A binder for this site on a MerR family transcriptional regulator from Bacteroidales has to satisfy two kinds of chemistry at once. Aromatic and aliphatic side chains, on helices and the loops beside them, offer a surface to bury, but charged residues lie close by and need either polar partners or continued access to water.

Target sequence: MDKAIEKIRFSHATRKYKYPVFEGRELIDQKTLAKMAGVSRQTVARWEELGFISRSDIGLSGNKYFVIKEVVSQLERLKDVK

The starting binder is a 123-residue nanobody: QVQLVESGGGLVQAGGSLRLSCAASGATVSSYNMTWFRQAPGKEREFVAAVFRKDGWTTYLPSVKGRFTISRDNAKNTVYLQMSSLKPEDTAVYYCGGILNRPGSSGELYEYWGQGTQVTVSS

The predicted pose of the binder on its target:
Amino acid sequence: MDKAIEKIRFSHATRKYKYPVFEGRELIDQKTLAKMAGVSRQTVARWEELGFISRSDIGLSGNKYFVIKEVVSQLERLKDVK
Amino acid sequence: QVQLVESGGGLVQAGGSLRLSCAASGATVSSYNMTWFRQAPGKEREFVAAVFRKDGWTTYLPSVKGRFTISRDNAKNTVYLQMSSLKPEDTAVYYCGGILNRPGSSGELYEYWGQGTQVTVSS
Repeated sequence: MDKAIEKIRFSHATRKYKYPVFEGRELIDQKTLAKMAGVSRQTVARWEELGFISRSDIGLSGNKYFVIKEVVSQLERLKDVK
Repeated sequence: QVQLVESGGGLVQAGGSLRLSCAASGATVSSYNMTWFRQAPGKEREFVAAVFRKDGWTTYLPSVKGRFTISRDNAKNTVYLQMSSLKPEDTAVYYCGGILNRPGSSGELYEYWGQGTQVTVSS
């Protein structure tokens, strides 16, 4: 988990990927999140299925996206203590 | 060896209440991200509620939020799901799960699941 969060933060900070921005929020789909985290799409799908991450409803024609900063905050709850 | 055993299921009338229990052995419930899932006949498993080990944060399926409460009792090594205002659509087998990070992976998880307890809500 720590490595996945570090990779997301690094990819975000270096602007490695282009993201749609809506109302000041950077949006990503599952495929892009998996690439940023350095994990399989199946791993990201499992995080969502377990309720550990969720897509934000931001009203784009009913489409739901992950918000990068929200996903990082959600994954931080899964880090090992100490 | 981690084992999770659900109990407290049964038949209840719509509008009623029920408390499910998930007793753990071989592990301490406060050391896991604890979750409840449910599966109705012919449907996929559905997330219901979770409590996170790190900070005790709780999250819920939107359709049960305000009706269901997940909690831990560390002294009894047990996780509860308090269900109220039950509806026929809540009818399912309810599963308790314990979730940890897999050591040495970037984000893979160890998952431990109970055998489930049946909840039936009659109209």

Positions are numbered sequentially along each chain, without an antibody numbering scheme. All structures here are models, and the effects on binding are estimates that have not been tested by experiment.

In the starting model, the nanobody's CDR3 and framework cover the target's Trp47, Leu50 and Phe52, while CDR2 lies against the target's Glu76, Arg77 and Asp80. Both chains have a Phe52, and the two touch. Each variant is compared with the parent sequence, meaning the best design up to that point, and every mutation is in the binder.

Asn101Tyr changes a CDR3 residue that hydrogen bonds to the target's Asp80 and to the backbone of its Leu78. The mutation is predicted to weaken binding greatly, and the model finds no reliable way to seat the nanobody. A compact amide can reach both partners, whereas tyrosine probably puts a ring in that space and holds its hydroxyl too far out.

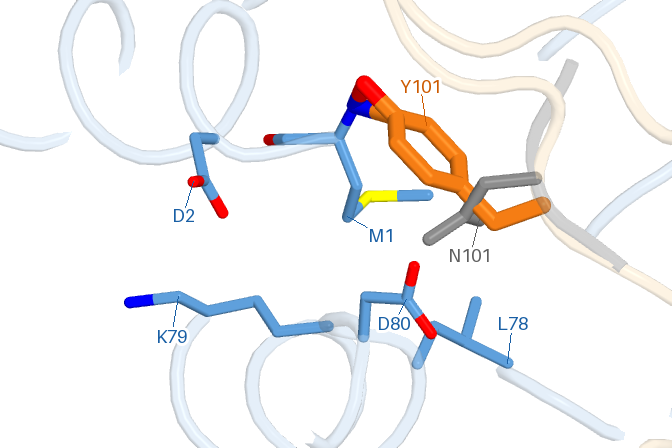
Asn101Tyr near the target's Leu78, Lys79 and Asp80, with the old side chain in gray, the new one in orange and target residues in blue. Only one of the repeated predictions is pictured each time, with dashes for its possible hydrogen bonds; only those that persist from model to model count as bonds in the text.

Phe52Asn and Leu109Phe come as a pair. The binder's Phe52, in CDR2, rests against the target's Phe52, Arg77 and Leu78, while Leu109 in CDR3 contacts the target's Trp47 and Phe52. This variant scores far below the parent sequence. Its placement is uncertain, and the result alone cannot distinguish a lost aromatic contact in one loop from added bulk in the other.

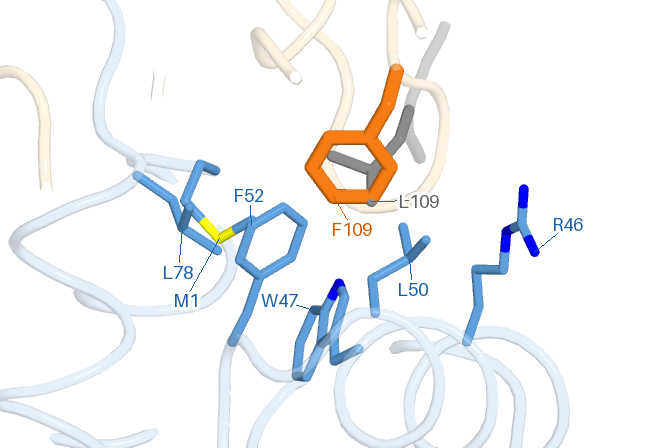
Leu109Phe with the target's Met1, Arg46, Trp47, Leu50, Phe52 and Leu78.

Leu109Phe is then made alone, again replacing the leucine beside the target's Trp47 and Phe52. It is predicted to strengthen binding, and this variant becomes the parent sequence. The ring keeps those contacts and also reaches the target's Met1 and Leu50, so it probably fills the hydrophobic patch more completely. The loop adjusts too: the binder's Ser105 gains a backbone hydrogen bond to the target's Met1, while Ser106 loses its bonds to Met1 and Ala4. By comparison, Phe52Asn is the likely cause of the preceding loss.

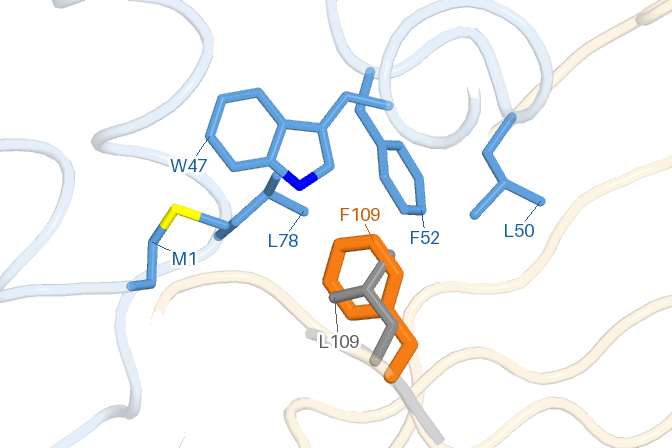
Leu109Phe among the target's Met1, Trp47, Leu50, Phe52 and Leu78.

Phe109Lys exchanges that ring, which touches the target's Met1, Trp47, Leu50 and Phe52, for a flexible, charged chain. The change is predicted to be very harmful, and no dependable complex emerges. Lysine would have to shed water from its charge among nonpolar neighbors, a plausible reason for the drop.

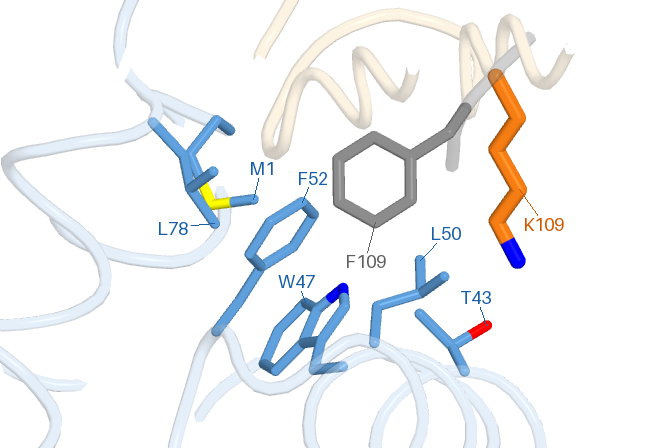
Phe109Lys laid onto the parent's pose, with the target's Met1, Trp47, Leu50 and Phe52.

Arg53Lys is combined with Gly107Ile. Arg53 in CDR2 forms a salt bridge with the target's Asp80, and the backbone of Gly107 in CDR3 hydrogen bonds to the target's Trp47. Together the mutations are predicted to weaken binding severely, leaving the docking unresolved. Lysine preserves the charge, so suspicion falls more on the branched side chain added at a close backbone contact, though the pair does not separate them.

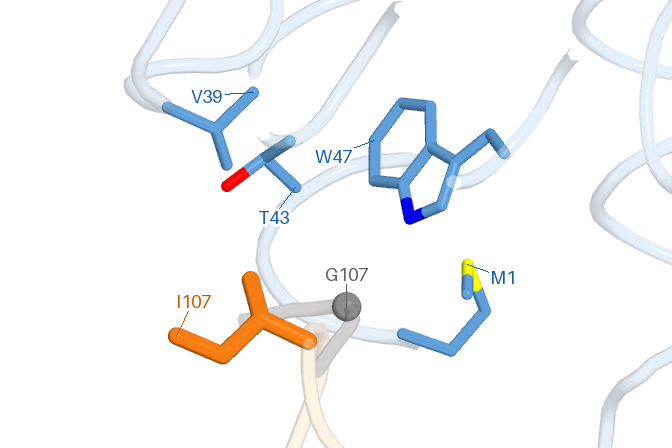
Gly107Ile near the target's Met1, Val39, Thr43 and Trp47.

Phe109Trp enlarges the aromatic group lying against the target's Met1, Trp47, Leu50 and Phe52. The variant scores far below the parent sequence and has no trustworthy bound arrangement. Since leucine is accommodated and phenylalanine improves on it, the likeliest reading is that the larger indole exceeds the available space.

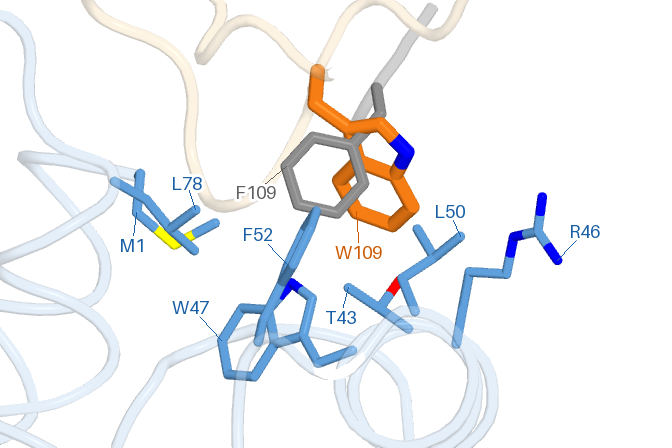
Phe109Trp with the target's Met1, Arg46, Trp47, Leu50 and Phe52.

Arg53Lys returns, now with Ser105Gly. Arg53 pairs with the target's Asp80, and Ser105 in CDR3 makes a backbone hydrogen bond to the target's Met1. The combination is predicted to be helpful, and both mutations are carried forward in the new parent sequence. Lys53 keeps the salt bridge and also lies snugly against Asp80, while the backbone of Gly105 bonds to the target's Met1, Asp2, Lys3 and Ala4. Glycine's flexibility may let the loop follow the start of the target chain more closely, but neither mutation can be credited alone. Lys53 is evidently tolerated here, which adds to the case against Gly107Ile.

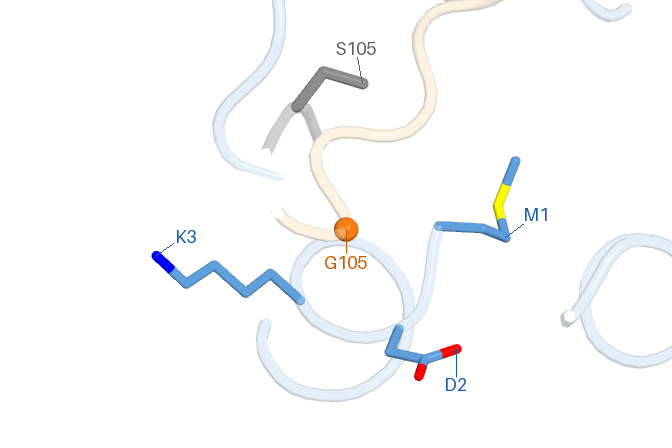
Ser105Gly beside the target's Met1, Asp2 and Lys3, with the old binder laid onto the new pose.

Lys54Thr and Thr59Val both alter CDR2. Lys54 hydrogen bonds to the backbone of the target's Glu76 and lies along its Arg77 and Val81, whereas Thr59 only grazes the target's Gly51. A large loss of binding is predicted, with no settled position for the nanobody. Threonine is probably too short to reproduce the lysine's contacts, although removing the hydroxyl at position 59 may also matter.

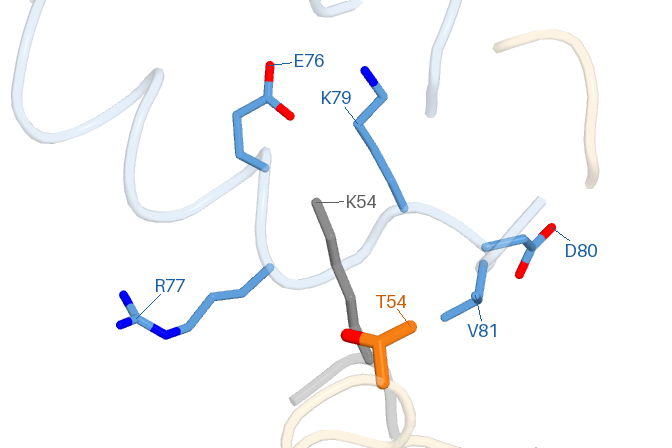
Lys54Thr laid onto the parent's pose, near the target's Glu76, Arg77 and Val81.

Phe52Ile is paired with Gly105Pro, changing the ring that meets the target's Phe52, Arg77 and Leu78 and the glycine that bonds to its Met1 through Ala4. This variant scores below the parent sequence. Ile52 still touches the target's Phe52 and Arg77 but no longer reaches Leu78, and Pro105 makes only a glancing contact with the target's Lys3. Proline has no backbone NH and restricts the loop's shape, which could explain the missing hydrogen bonds. Either loss may contribute.

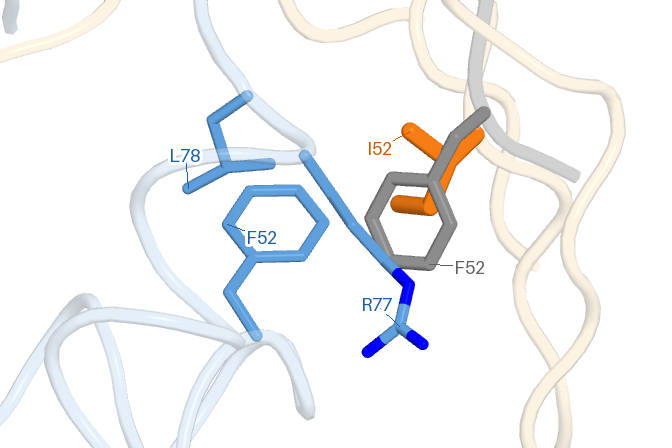
Phe52Ile against the target's Phe52, Arg77 and Leu78.

Asp55Phe replaces the CDR2 carboxylate that forms a salt bridge with the target's Arg77. The mutation is predicted to be harmless, scoring about level with the parent sequence, which is retained. The new ring makes no lasting contact with the target. The salt bridge apparently contributes little overall, perhaps because water competes well for both charges.

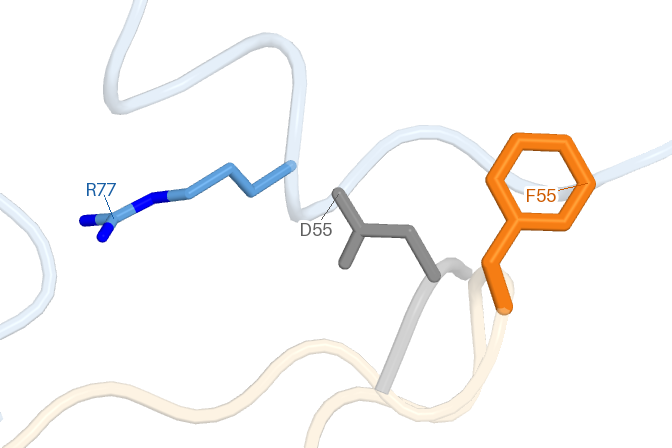
Asp55Phe and the target's Arg77.

Asn33Pro falls in CDR1, at a residue that now only brushes the target's Phe52 and Leu78. It is predicted to be very harmful, and the model cannot place the binder with confidence. Such light contacts do not explain the result. Proline may instead disturb the nanobody's own backbone and the loops it supports.

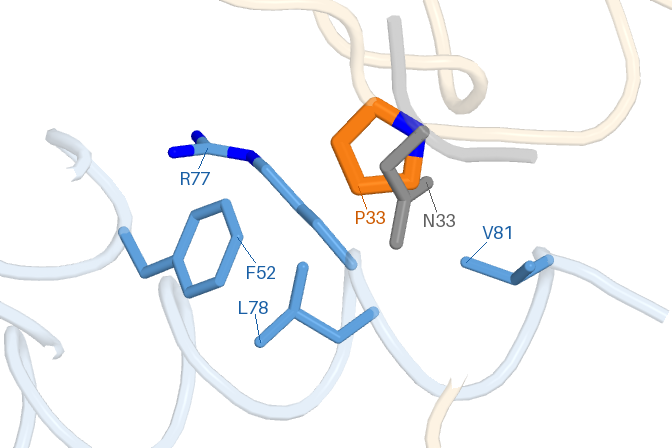
Asn33Pro near the target's Phe52, Arg77, Leu78 and Val81.

Gly105Pro and Gly107Ser together replace the CDR3 glycines whose backbones bond to the target's Met1 through Ala4 and to its Trp47, respectively. The variant scores far below the parent sequence, with no convincing binding geometry. Proline has already appeared in a variant that lost the bonds at position 105, and even serine may be awkward at 107, but their shares cannot be assigned.

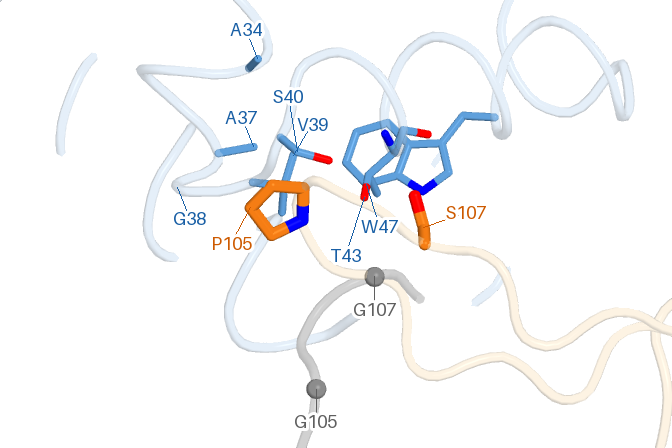
Gly105Pro and Gly107Ser laid onto the parent's pose, with the target's Val39, Ser40, Thr43 and Trp47.

Phe52Met and Phe109Tyr change the rings that flank the target's Phe52. The first also touches the target's Arg77 and Leu78, and the second its Met1, Trp47 and Leu50. The pair is predicted to weaken binding greatly. In the model, Met52 loses Leu78, as isoleucine did. Tyr109 keeps Trp47 and Leu50 and picks up the target's Arg46, but gives up Met1 and Phe52. The hydroxyl may draw the ring toward more polar surroundings, though both mutations thin the hydrophobic packing and either could be responsible.

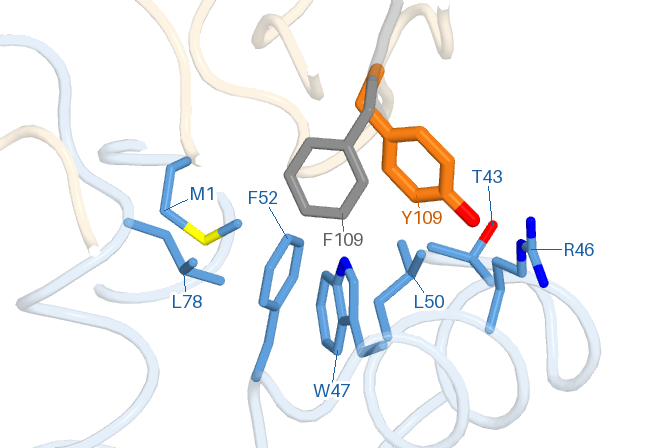
Phe109Tyr with the target's Met1, Arg46, Trp47, Leu50 and Phe52.

Asp55Val puts a small, branched hydrophobe in place of the partner of the target's Arg77. Predicted binding is essentially unchanged, and the parent sequence keeps its aspartate. Val55 has no persistent target contact, but the interface shifts around it. The binder's Lys54 loses the target's Glu76, Arg77 and Val81, its Lys53 gains hydrogen bonds to the backbone of the target's Leu78 and Lys79, and its Thr35 meets the target's Phe52. These exchanges may offset one another, and the salt bridge again appears dispensable.

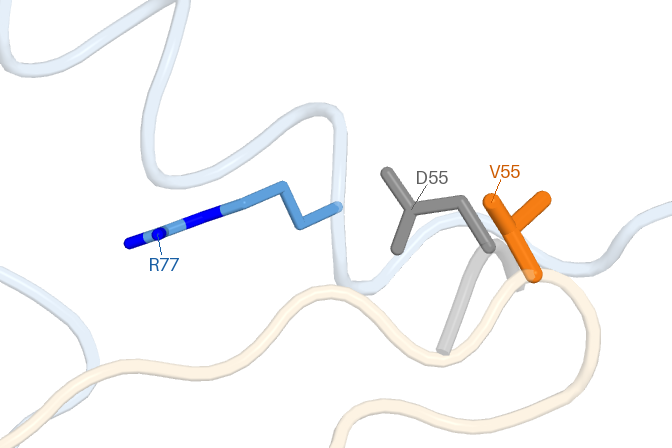
Asp55Val and the target's Arg77.

Phe52Tyr and Gly107Asp add a hydroxyl to the ring beside the target's Phe52, Arg77 and Leu78, and a carboxylate at the backbone contact with its Trp47. This combination scores far below the parent sequence and yields no well-defined complex. Both changes bring polar groups into close quarters, so the result does not show whether tyrosine alone would be tolerated.

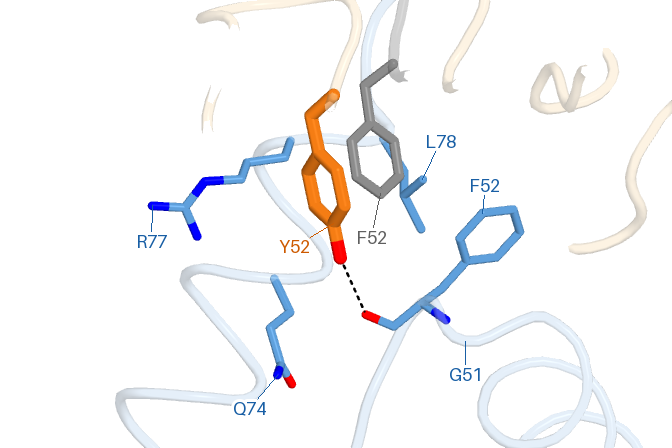
Phe52Tyr near the target's Gly51, Phe52, Gln74, Arg77 and Leu78.

Phe52Val accompanies Glu111Gln. The first shrinks the side chain against the target's Phe52, Arg77 and Leu78, and the second neutralizes a CDR3 residue that forms a salt bridge with the target's Arg46. Binding is predicted to be much weaker, and the nanobody's orientation is left uncertain. Valine probably covers too little of the patch, in keeping with the other replacements at 52, but the lost charge pair may add to the cost.

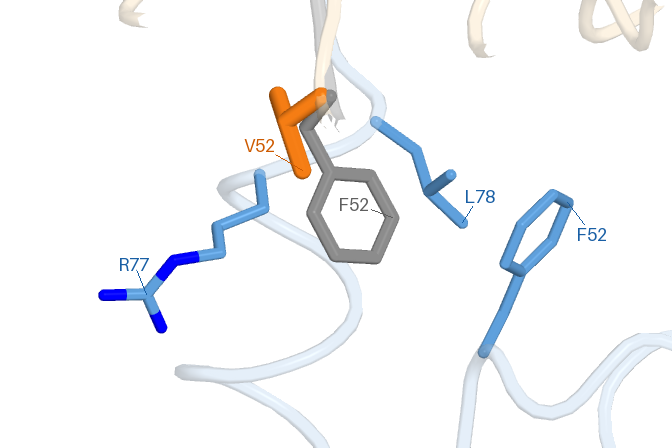
Phe52Val laid onto the parent's pose, with the target's Phe52, Arg77 and Leu78.

Gly107Glu, made alone, changes the residue whose backbone hydrogen bonds to the target's Trp47. The mutation is predicted to be very harmful, and no credible docked structure results. Isoleucine, serine and aspartate also appear here only in much poorer variants. Their differing chemistry suggests a shared problem: either there is little room for a side chain, or the loop needs a backbone shape that favors glycine.

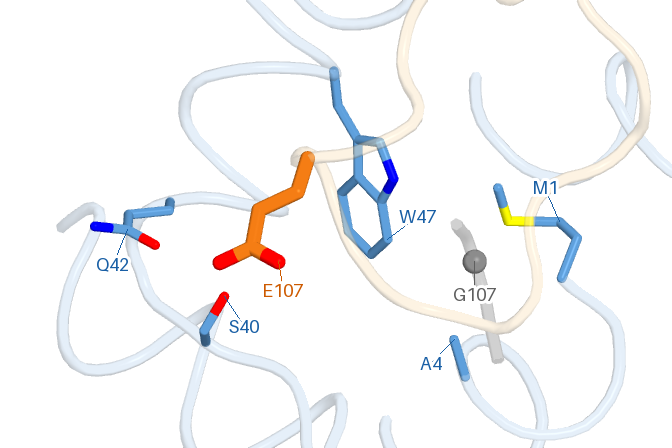
Gly107Glu laid onto the parent's pose, near the target's Met1, Ser40, Gln42 and Trp47.

Gly104Ala and Gly105Leu add side chains to neighboring CDR3 positions. Gly104 lightly touches the target's Lys3, and Gly105 bonds to the backbone from its Met1 to Ala4. The variant scores far below the parent sequence, without a reliable placement. Added bulk or reduced flexibility could keep the two backbones apart, though the effect cannot be traced to one mutation.

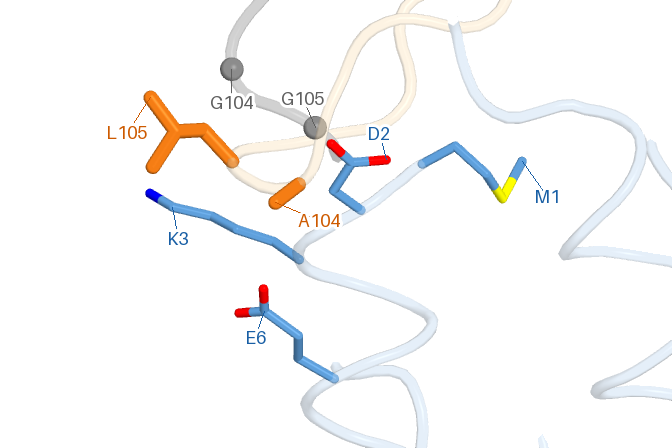
Gly104Ala and Gly105Leu laid onto the parent's pose, beside the target's Met1, Asp2, Lys3 and Glu6.

The best design overall carries Arg53Lys, Ser105Gly and Leu109Phe. It scores far above the starting nanobody, and its modeled interface is of moderate confidence.

Final sequence: QVQLVESGGGLVQAGGSLRLSCAASGATVSSYNMTWFRQAPGKEREFVAAVFKKDGWTTYLPSVKGRFTISRDNAKNTVYLQMSSLKPEDTAVYYCGGILNRPGGSGEFYEYWGQGTQVTVSS

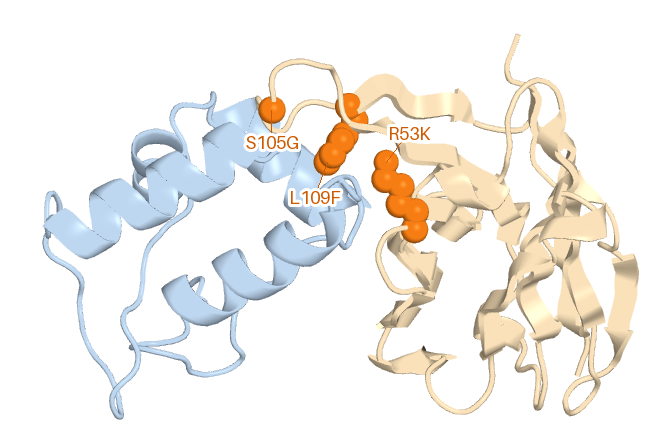
The final complex, with the target in pale blue, the binder in pale orange and the side chains that differ from the start as orange spheres.

The predictions favor close, nonpolar coverage of the target's Trp47, Leu50, Phe52 and Leu78. Phenylalanine suits binder position 109, where leucine does less well and lysine or tryptophan much worse. It also appears best at binder position 52, although every alternative there comes with another mutation. The binder's Phe37, Phe47, Ile99 and Trp113 complete the packing around the target's Leu50 but have not been varied.

At the polar rim, the models favor a compact hydrogen-bonding residue such as Asn101 for the target's Leu78 backbone and Asp80, with a positive side chain at binder position 53 beside that aspartate. The binder's Lys54 and Glu111 are sensible to keep, though the evidence comes only from paired mutations. Binder position 55 is permissive, with no predicted gain from the hydrophobic replacements.

Finally, the predictions favor a glycine-rich CDR3 that can bring its backbone up to the target's Trp47 and first few residues, with glycine at 107 and probably at 104 and 105. The changes to avoid are side chains that crowd this loop, proline at binder position 33 or 105, a large ring at 101, and charge or excess bulk in the hydrophobic center.